# Designing a minibinder against barstar

The target was bacterial barstar: MTNGSVPFKQVAIDASEIRDWPSFHAVFAKAFGFPDFYGRNMDAWIDSMTDLDDPSAGMSKVHSPPDGIVLVKVLNAKAFSKRCPEQYRALNDCSAFVNWRRLEQGSAPVLALSYHE

The starting design was an 84-residue minibinder: ESVEFHLNLAPDVTLVVHVSKDGKVKATGKGAKKVEITRNDDDSVTVEAFYLDDDGDLDAVRTITLYPDGEVEFSFNTDALLAD

Structure prediction before any mutation:
Amino acid sequence: MTNGSVPFKQVAIDASEIRDWPSFHAVFAKAFGFPDFYGRNMDAWIDSMTDLDDPSAGMSKVHSPPDGIVLVKVLNAKAFSKRCPEQYRALNDCSAFVNWRRLEQGSAPVLALSYHE
Amino acid sequence: ESVEFHLNLAPDVTLVVHVSKDGKVKATGKGAKKVEITRNDDDSVTVEAFYLDDDGDLDAVRTITLYPDGEVEFSFNTDALLAD
Repeated sequence: MTNGSVPFKQVAIDASEIRDWPSFHAVFAKAFGFPDFYGRNMDAWIDSMTDLDDPSAGMSKVHSPPDGIVLVKVLNAKAFSKRCPEQYRALNDCSAFVNWRRLEQGSAPVLALSYHE
Repeated sequence: ESVEFHLNLAPDVTLVVHVSKDGKVKATGKGAKKVEITRNDDDSVTVEAFYLDDDGDLDAVRTITLYPDGEVEFSFNTDALLAD
């Protein structure tokens, strides 16, 4: 009997380091190892995350396990959501959009989030 | 510590699972026909989000299981998600 558990890798994001859009992108680029050409906007973020299962794409140093996902573990999330409501909303919306874009292309979802106070 | 999991498939198709400090589980799902919370015999808690397929049957599309030791398991029914 197998229920089809999805393997996952955790990536920690210390959201206490996020104050604005530049710091949002700096924190994510460091945590995921985005390349120097990373555009530091949410379109670029979506592109980088969409290819998390493809090491050859060169979009990140962190990759989902085969047939699995990346769980983005957001630390200090309560303060983050109050301090940075725009970034918080974008993180929720764009991670969902990454999964939707993958489904539209016939690929499985790649992202989940956990918010920790 | 409290934790909130987001297992979202689209901006308008969401599953949010909140686990309070005392282990109480609450779940909300946009775009799902039904969300169920089940306590299992081993004291783990399973949250399932269901959609109607083309035949009107409920398919469990997203599942998270929360274990007493803090471990989690995810399941996506990718056959239902990727079917035409």

All structures and changes in binding described here were predicted by computation, and none was measured.

## Step 1: E1D

The E1D variant, modelled in complex with the target, seemed no different as a binder. E1, at the binder's N-terminus, had only grazed target H116, and the shorter aspartate made no lasting contact. The charge was preserved and there was apparently little to lose. The starting sequence remained the working design.

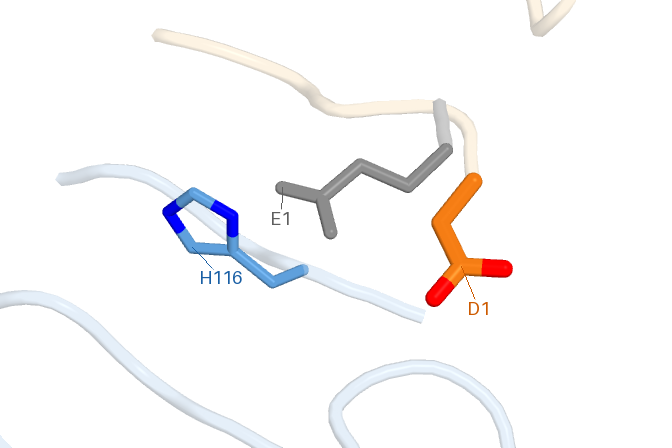
E1D near target H116, with the old side chain in gray, the new one in orange and target residues in blue. Throughout, dashed lines are the polar contacts of just the one model drawn; the discussion ignores those that don't recur across predictions.

## Step 2: S75A+A83D

There was reason to expect that S75A+A83D made binding neither stronger nor weaker. In binder strand 7, S75 had hydrogen-bonded to the backbone of target N3. Alanine, lacking the hydroxyl, only brushed target G4, S5 and V6. Binder position 83 had no steady contact before or after. The serine's bond therefore looked dispensable, and neither substitution was kept.

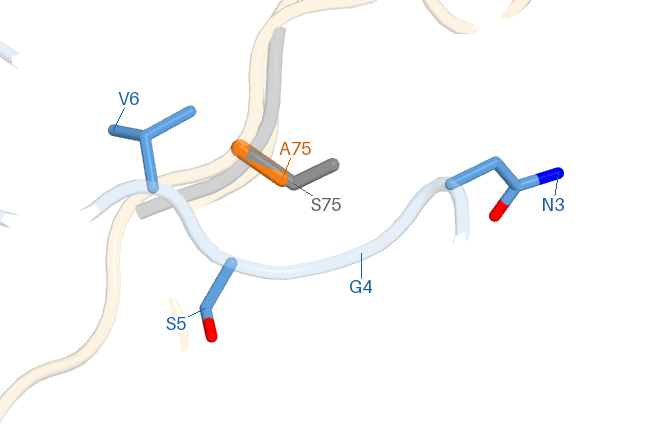
S75A beside target N3, G4, S5 and V6.

## Step 3: H6L+L81W

Predicted binding strength for H6L+L81W was level with the working design, which stayed unchanged. In binder strand 1, leucine preserved H6's backbone hydrogen bond to target L113 and its packing against L113 and Y115, while also reaching N92. In the binder's helix, W81 kept L81's contact with target L103 but lost P109. Elsewhere, binder R62 met target P109, and binder F76 left target I69. Gains and losses may have cancelled.

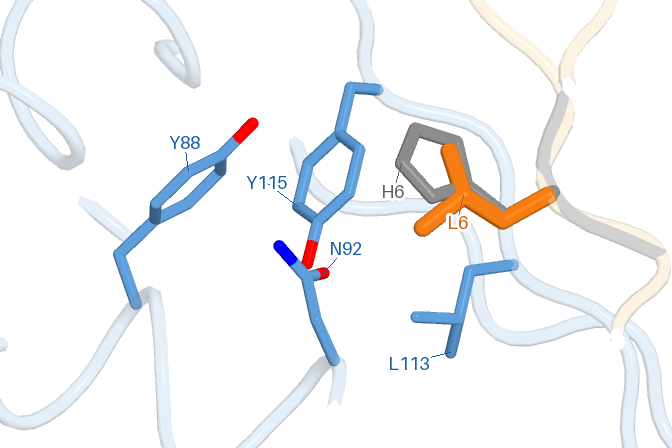
H6L among target Y88, N92, L113 and Y115.

## Step 4: E73S

Under E73S, computed binding was essentially unaffected. Both glutamate and serine at this strand 7 position made only glancing contact with target S5, so the negative charge seemed to matter little. Neighbouring binder V72 lost its packing against target F8 without evident cost. The substitution was set aside.

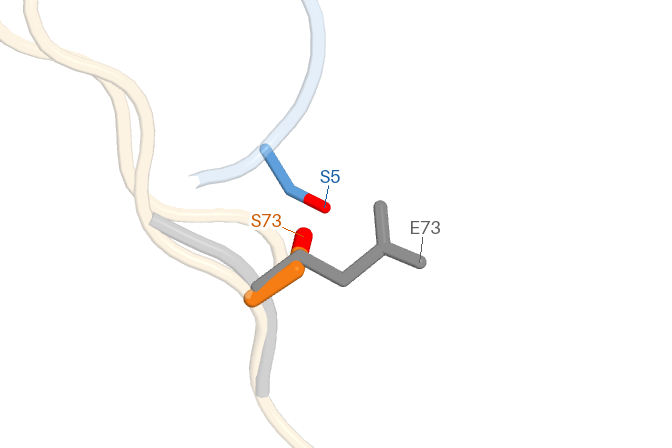
E73S next to target S5.

## Step 5: E4T+E73N

Per the model, binding after E4T+E73N moved neither up nor down, and the pair was dropped. Binder T4 kept the hydrogen bond that E4 had made to target Y115. That bond joined the backbones, as between strands of a β-sheet, and so needed no particular side chain. Binder N73 still only skimmed target S5, while binder S2 gained a backbone bond to target E117.

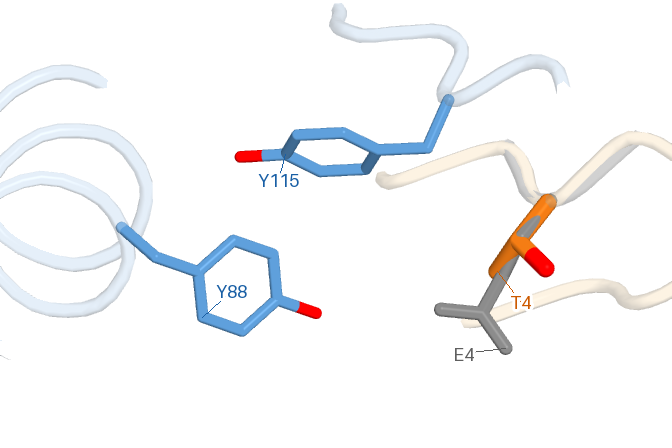
E4T with target Y88 and Y115.

## Step 6: L7I+S75A

Modelled with the target, L7I+S75A appeared to bind about as well as the working design and was not adopted. Isoleucine in binder strand 1, like the leucine before it, scarcely reached target A112. Binder A75 again gave up the bond to the target N3 backbone and lay lightly against G4 and V6. Neither side chain seemed to bear much load.

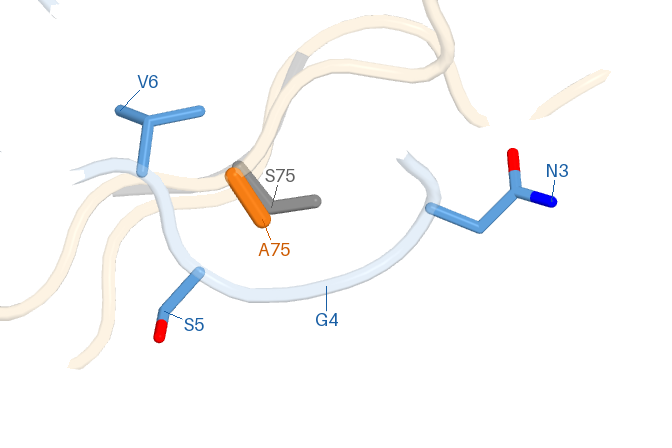
S75A alongside target N3, G4, S5 and V6.

## Step 7: F5W

F5W was expected to leave binding neither stronger nor weaker. F5, in binder strand 1, had rested on target S114, and the larger tryptophan ring extended to target L71 as well. There was evidently room for it, but the extra hydrophobic contact brought no clear predicted benefit. Phenylalanine stayed.

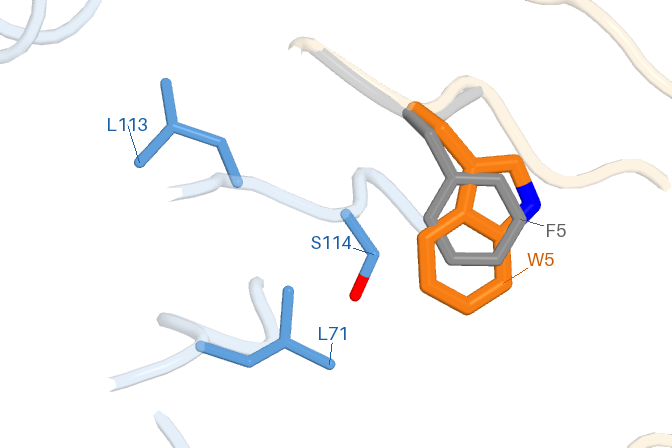
F5W near target L71, L113 and S114.

## Step 8: V3A+F74D

Predicted binding strength for V3A+F74D was lower than for the working design, and both substitutions were discarded. Binder A3 still packed against target H116, as valine had. The larger change was in strand 7, where F74 had covered target F8, I69 and L71 and shared a backbone hydrogen bond with V6. Aspartate still touched F8 and I69 but lost L71 and the backbone bond.

The effects spread along the binder: F76 shifted from target I69 to L103, P11 left target F97, and L82 left target G106. Stripping water from a carboxylate to place it against hydrophobic side chains is costly, which made F74D the likelier cause, although it was not tested alone.

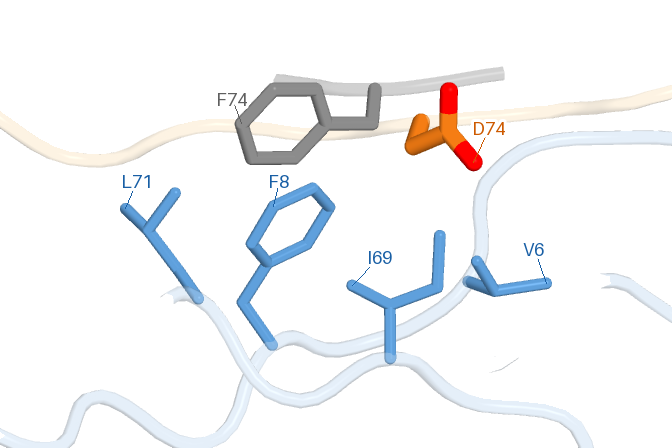
F74D facing target V6, F8, I69 and L71.

## Step 9: H6F+L9K

Under H6F+L9K, modelled binding was worse, so the working design stood. Binder F6 retained the histidine's contacts with target L113 and Y115 and added N92, just as leucine had in step 3. Further along strand 1, K9 kept L9's backbone bond to target W100 and its packing against L103, but lost P109. Binder L82 also lost target G106.

A charged lysine plausibly suited the nonpolar L103 and P109 surface less well than leucine. The bulk of the new ring at binder position 6 could also have contributed, since the substitutions came together.

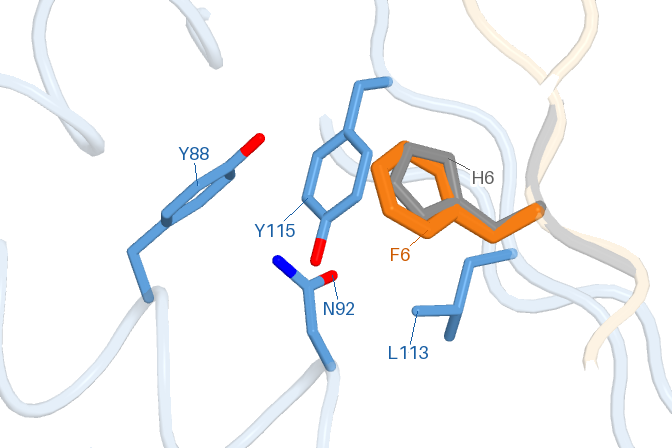
H6F among target Y88, N92, L113 and Y115.

## Step 10: N8D

Per the model, N8D shifted binding in neither direction. Aspartate in binder strand 1 packed against A96 of the target's helix and kept the backbone-mediated hydrogen bond to N99, as asparagine had. The similar shape probably explained why the added charge was tolerated. N8 was retained.

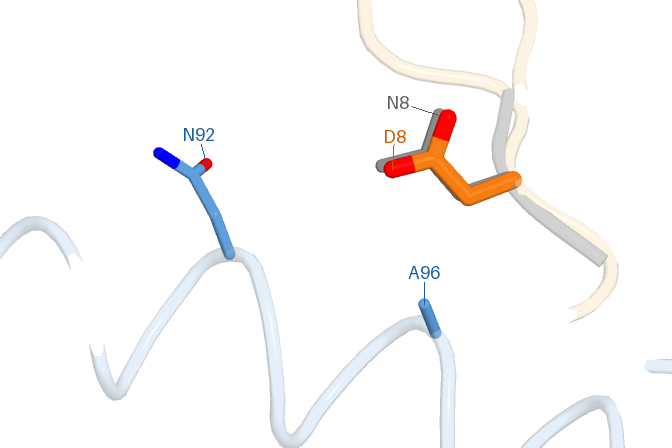
N8D near target N92 and A96.

## Step 11: V3R+L9Y

The V3R+L9Y variant, modelled in the complex, seemed on a par with the working design and was not carried forward. Binder R3 took over valine's packing against target H116. Binder Y9 kept the backbone bond to target W100 and, unlike lysine, touched both L103 and P109, consistent with a preference for a large nonpolar surface here. Binder P11 lost target A96 and F97 with no apparent penalty.

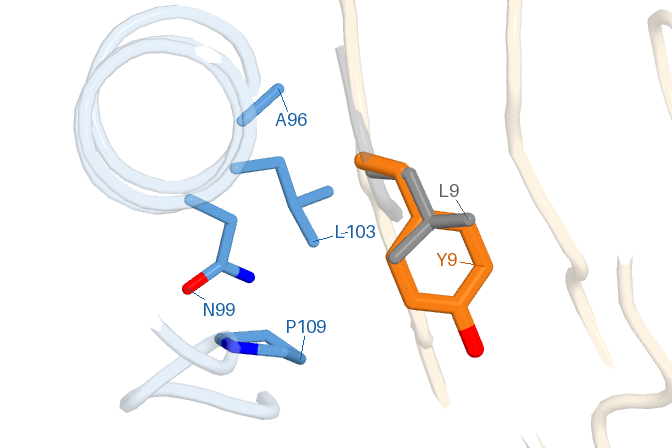
L9Y with target A96, N99, L103 and P109.

## Step 12: E4Y

The prediction gave reason to expect neither stronger nor weaker binding from E4Y. Tyrosine preserved the backbone bond to target Y115 and added packing against target E117. Binder S2 exchanged its earlier hydrogen bond to E117 for one between the backbones. As with threonine, strand pairing seemed to matter more than the side chain, and E4 stayed.

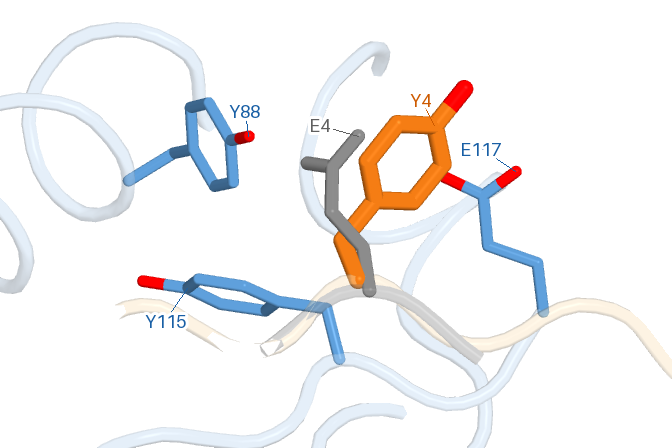
E4Y beside target Y88, Y115 and E117.

## Step 13: L7V

Computed binding strength for L7V was about level with the working design. Valine, like leucine and isoleucine, made only marginal contact with target A112, suggesting that the target hardly distinguished these aliphatic side chains. The substitution was not kept.

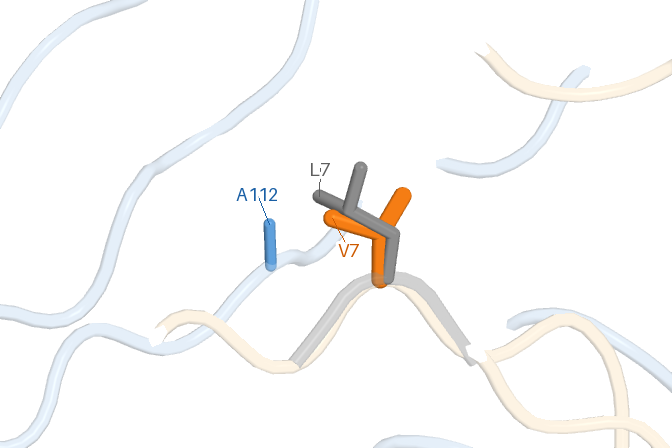
L7V near target A112.

## Step 14: R62L+N77D

Under R62L+N77D, predicted binding was better, and this variant became the working design. Neither binder position 62, in strand 6, nor position 77, in the loop after strand 7, had steady target contact before or after. The contacts changed elsewhere: binder N8 gained a hydrogen bond to target S95, binder L9 packed against target N99, and binder P11 lost target A96 and F97.

The effect was presumably indirect, perhaps through how the binder sat against the target's helix. The pair also made the binder more negative, and neither substitution could be credited alone.

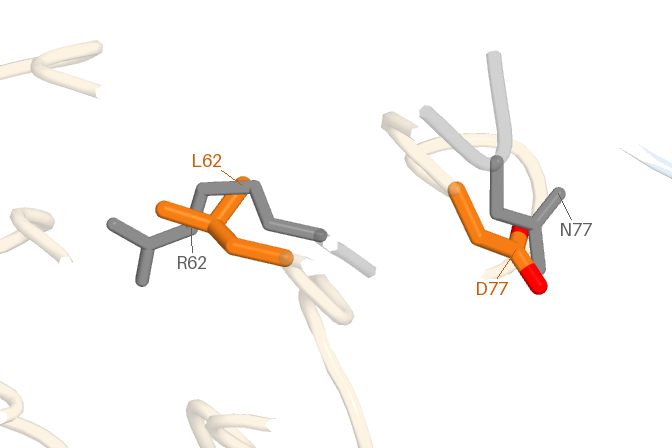
R62L and N77D, with no target residue close enough to be drawn.

## Step 15: V3P+E4Q

Per the model, binding after V3P+E4Q moved neither up nor down relative to the new working design. Binder P3 still packed against target H116, and Q4 kept the backbone bond to target Y115. Binder F74 gained contact with target A112, but binder S2 lost its bond to target E117, and binder E1 came close to that like-charged residue. These changes may have offset one another, and the pair was left out.

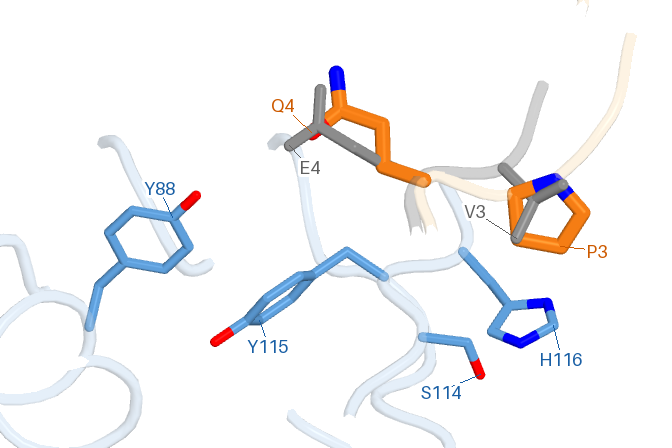
V3P and E4Q with target Y88, S114, Y115 and H116.

## Step 16: A60P

The A60P variant, modelled with the target, was seemingly a stronger binder and became the working design. Position 60, in binder strand 6, had no steady target contact as alanine or proline. Elsewhere, binder T78 gained packing against target P109, while binder L9 lost its backbone bond to target W100. Proline restricts backbone geometry and may have favored a slightly different pose, but the contacts alone did not explain the gain.

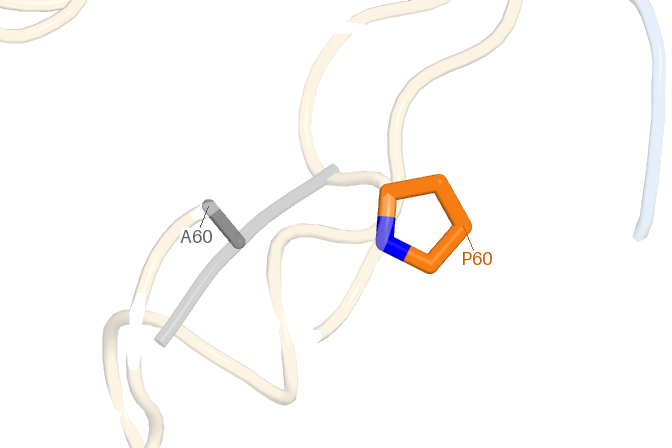
A60P, with the old binder laid onto the new pose and no target residue close enough to be drawn.

## Step 17: S75A+D84N

S75A+D84N was expected to make binding neither stronger nor weaker. Binder S75 was by now hydrogen-bonded to the backbone of target G4, and alanine left only faint contact with G4 and S5. The binder's last residue, position 84, had no lasting contact in either form. The serine's bond again seemed optional, and the working design was unchanged.

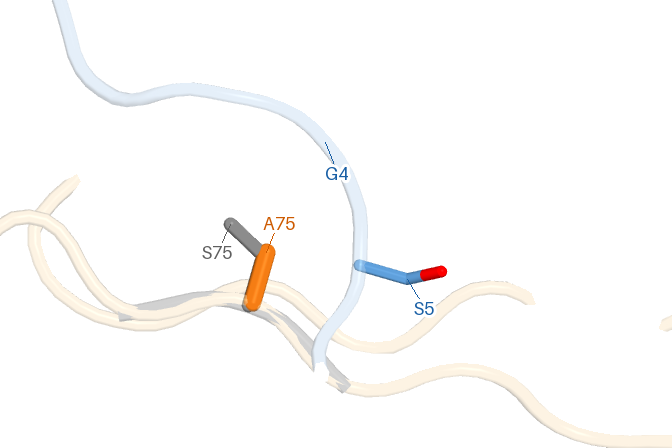
S75A beside target G4 and S5.

## Step 18: T65I

Predicted binding strength for T65I was level with the working design. Neither side chain at this position in binder strand 6 engaged the target steadily. Binder E73 gained a hydrogen bond to target S5 as binder S75 lost its bond to the target G4 backbone, apparently an even trade. T65 was kept.

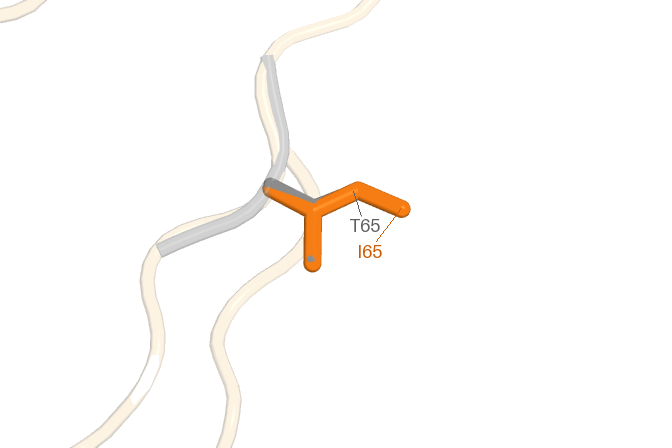
T65I, with no target residue close enough to be drawn.

## The final design and what the target wants

The best design carried A60P+R62L+N77D. It was predicted to bind better than the starting design, with a confidently modelled interface.

Its sequence was: ESVEFHLNLAPDVTLVVHVSKDGKVKATGKGAKKVEITRNDDDSVTVEAFYLDDDGDLDPVLTITLYPDGEVEFSFDTDALLAD

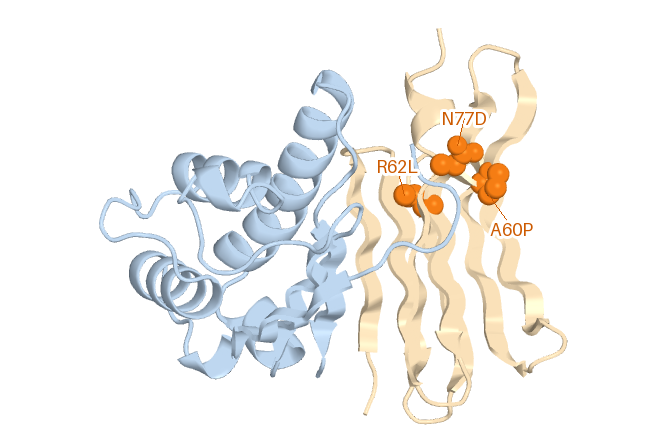
The whole final complex, with the target in pale blue, the binder in pale orange and the side chains that differ from the start as orange spheres.

The predictions favored a binder that paired backbones with barstar: binder E4 and H6 with target Y115 and L113, and binder F74 with target V6. Side chains along strand 1 were fairly permissive. Positions 3 and 4 accepted varied chemistry, 5 either aromatic tried, 6 histidine or leucine, and 7 each aliphatic residue tried. At position 8, against the target's helix, asparagine or aspartate served.

Hydrophobic cover appeared to be the stricter need. Binder F74, flanked by V72 and F76, lay over the patch formed by target F8, I69 and L71. Binder L9, T78 and L82 gathered around target L103, with L9 and T78 also reaching P109, while binder A10 met target W100. The predictions favored keeping an aromatic ring at 74 and leucine or tyrosine at 9. Charges at these positions are best avoided, although the evidence came only from paired substitutions.

Extra contacts at binder positions 4 and 5, or changes at 73 and 75, made little predicted difference. The predicted gains came from positions without steady target contact, so the models favored preserving the paired strands and hydrophobic patches while varying the scaffold that holds them in place.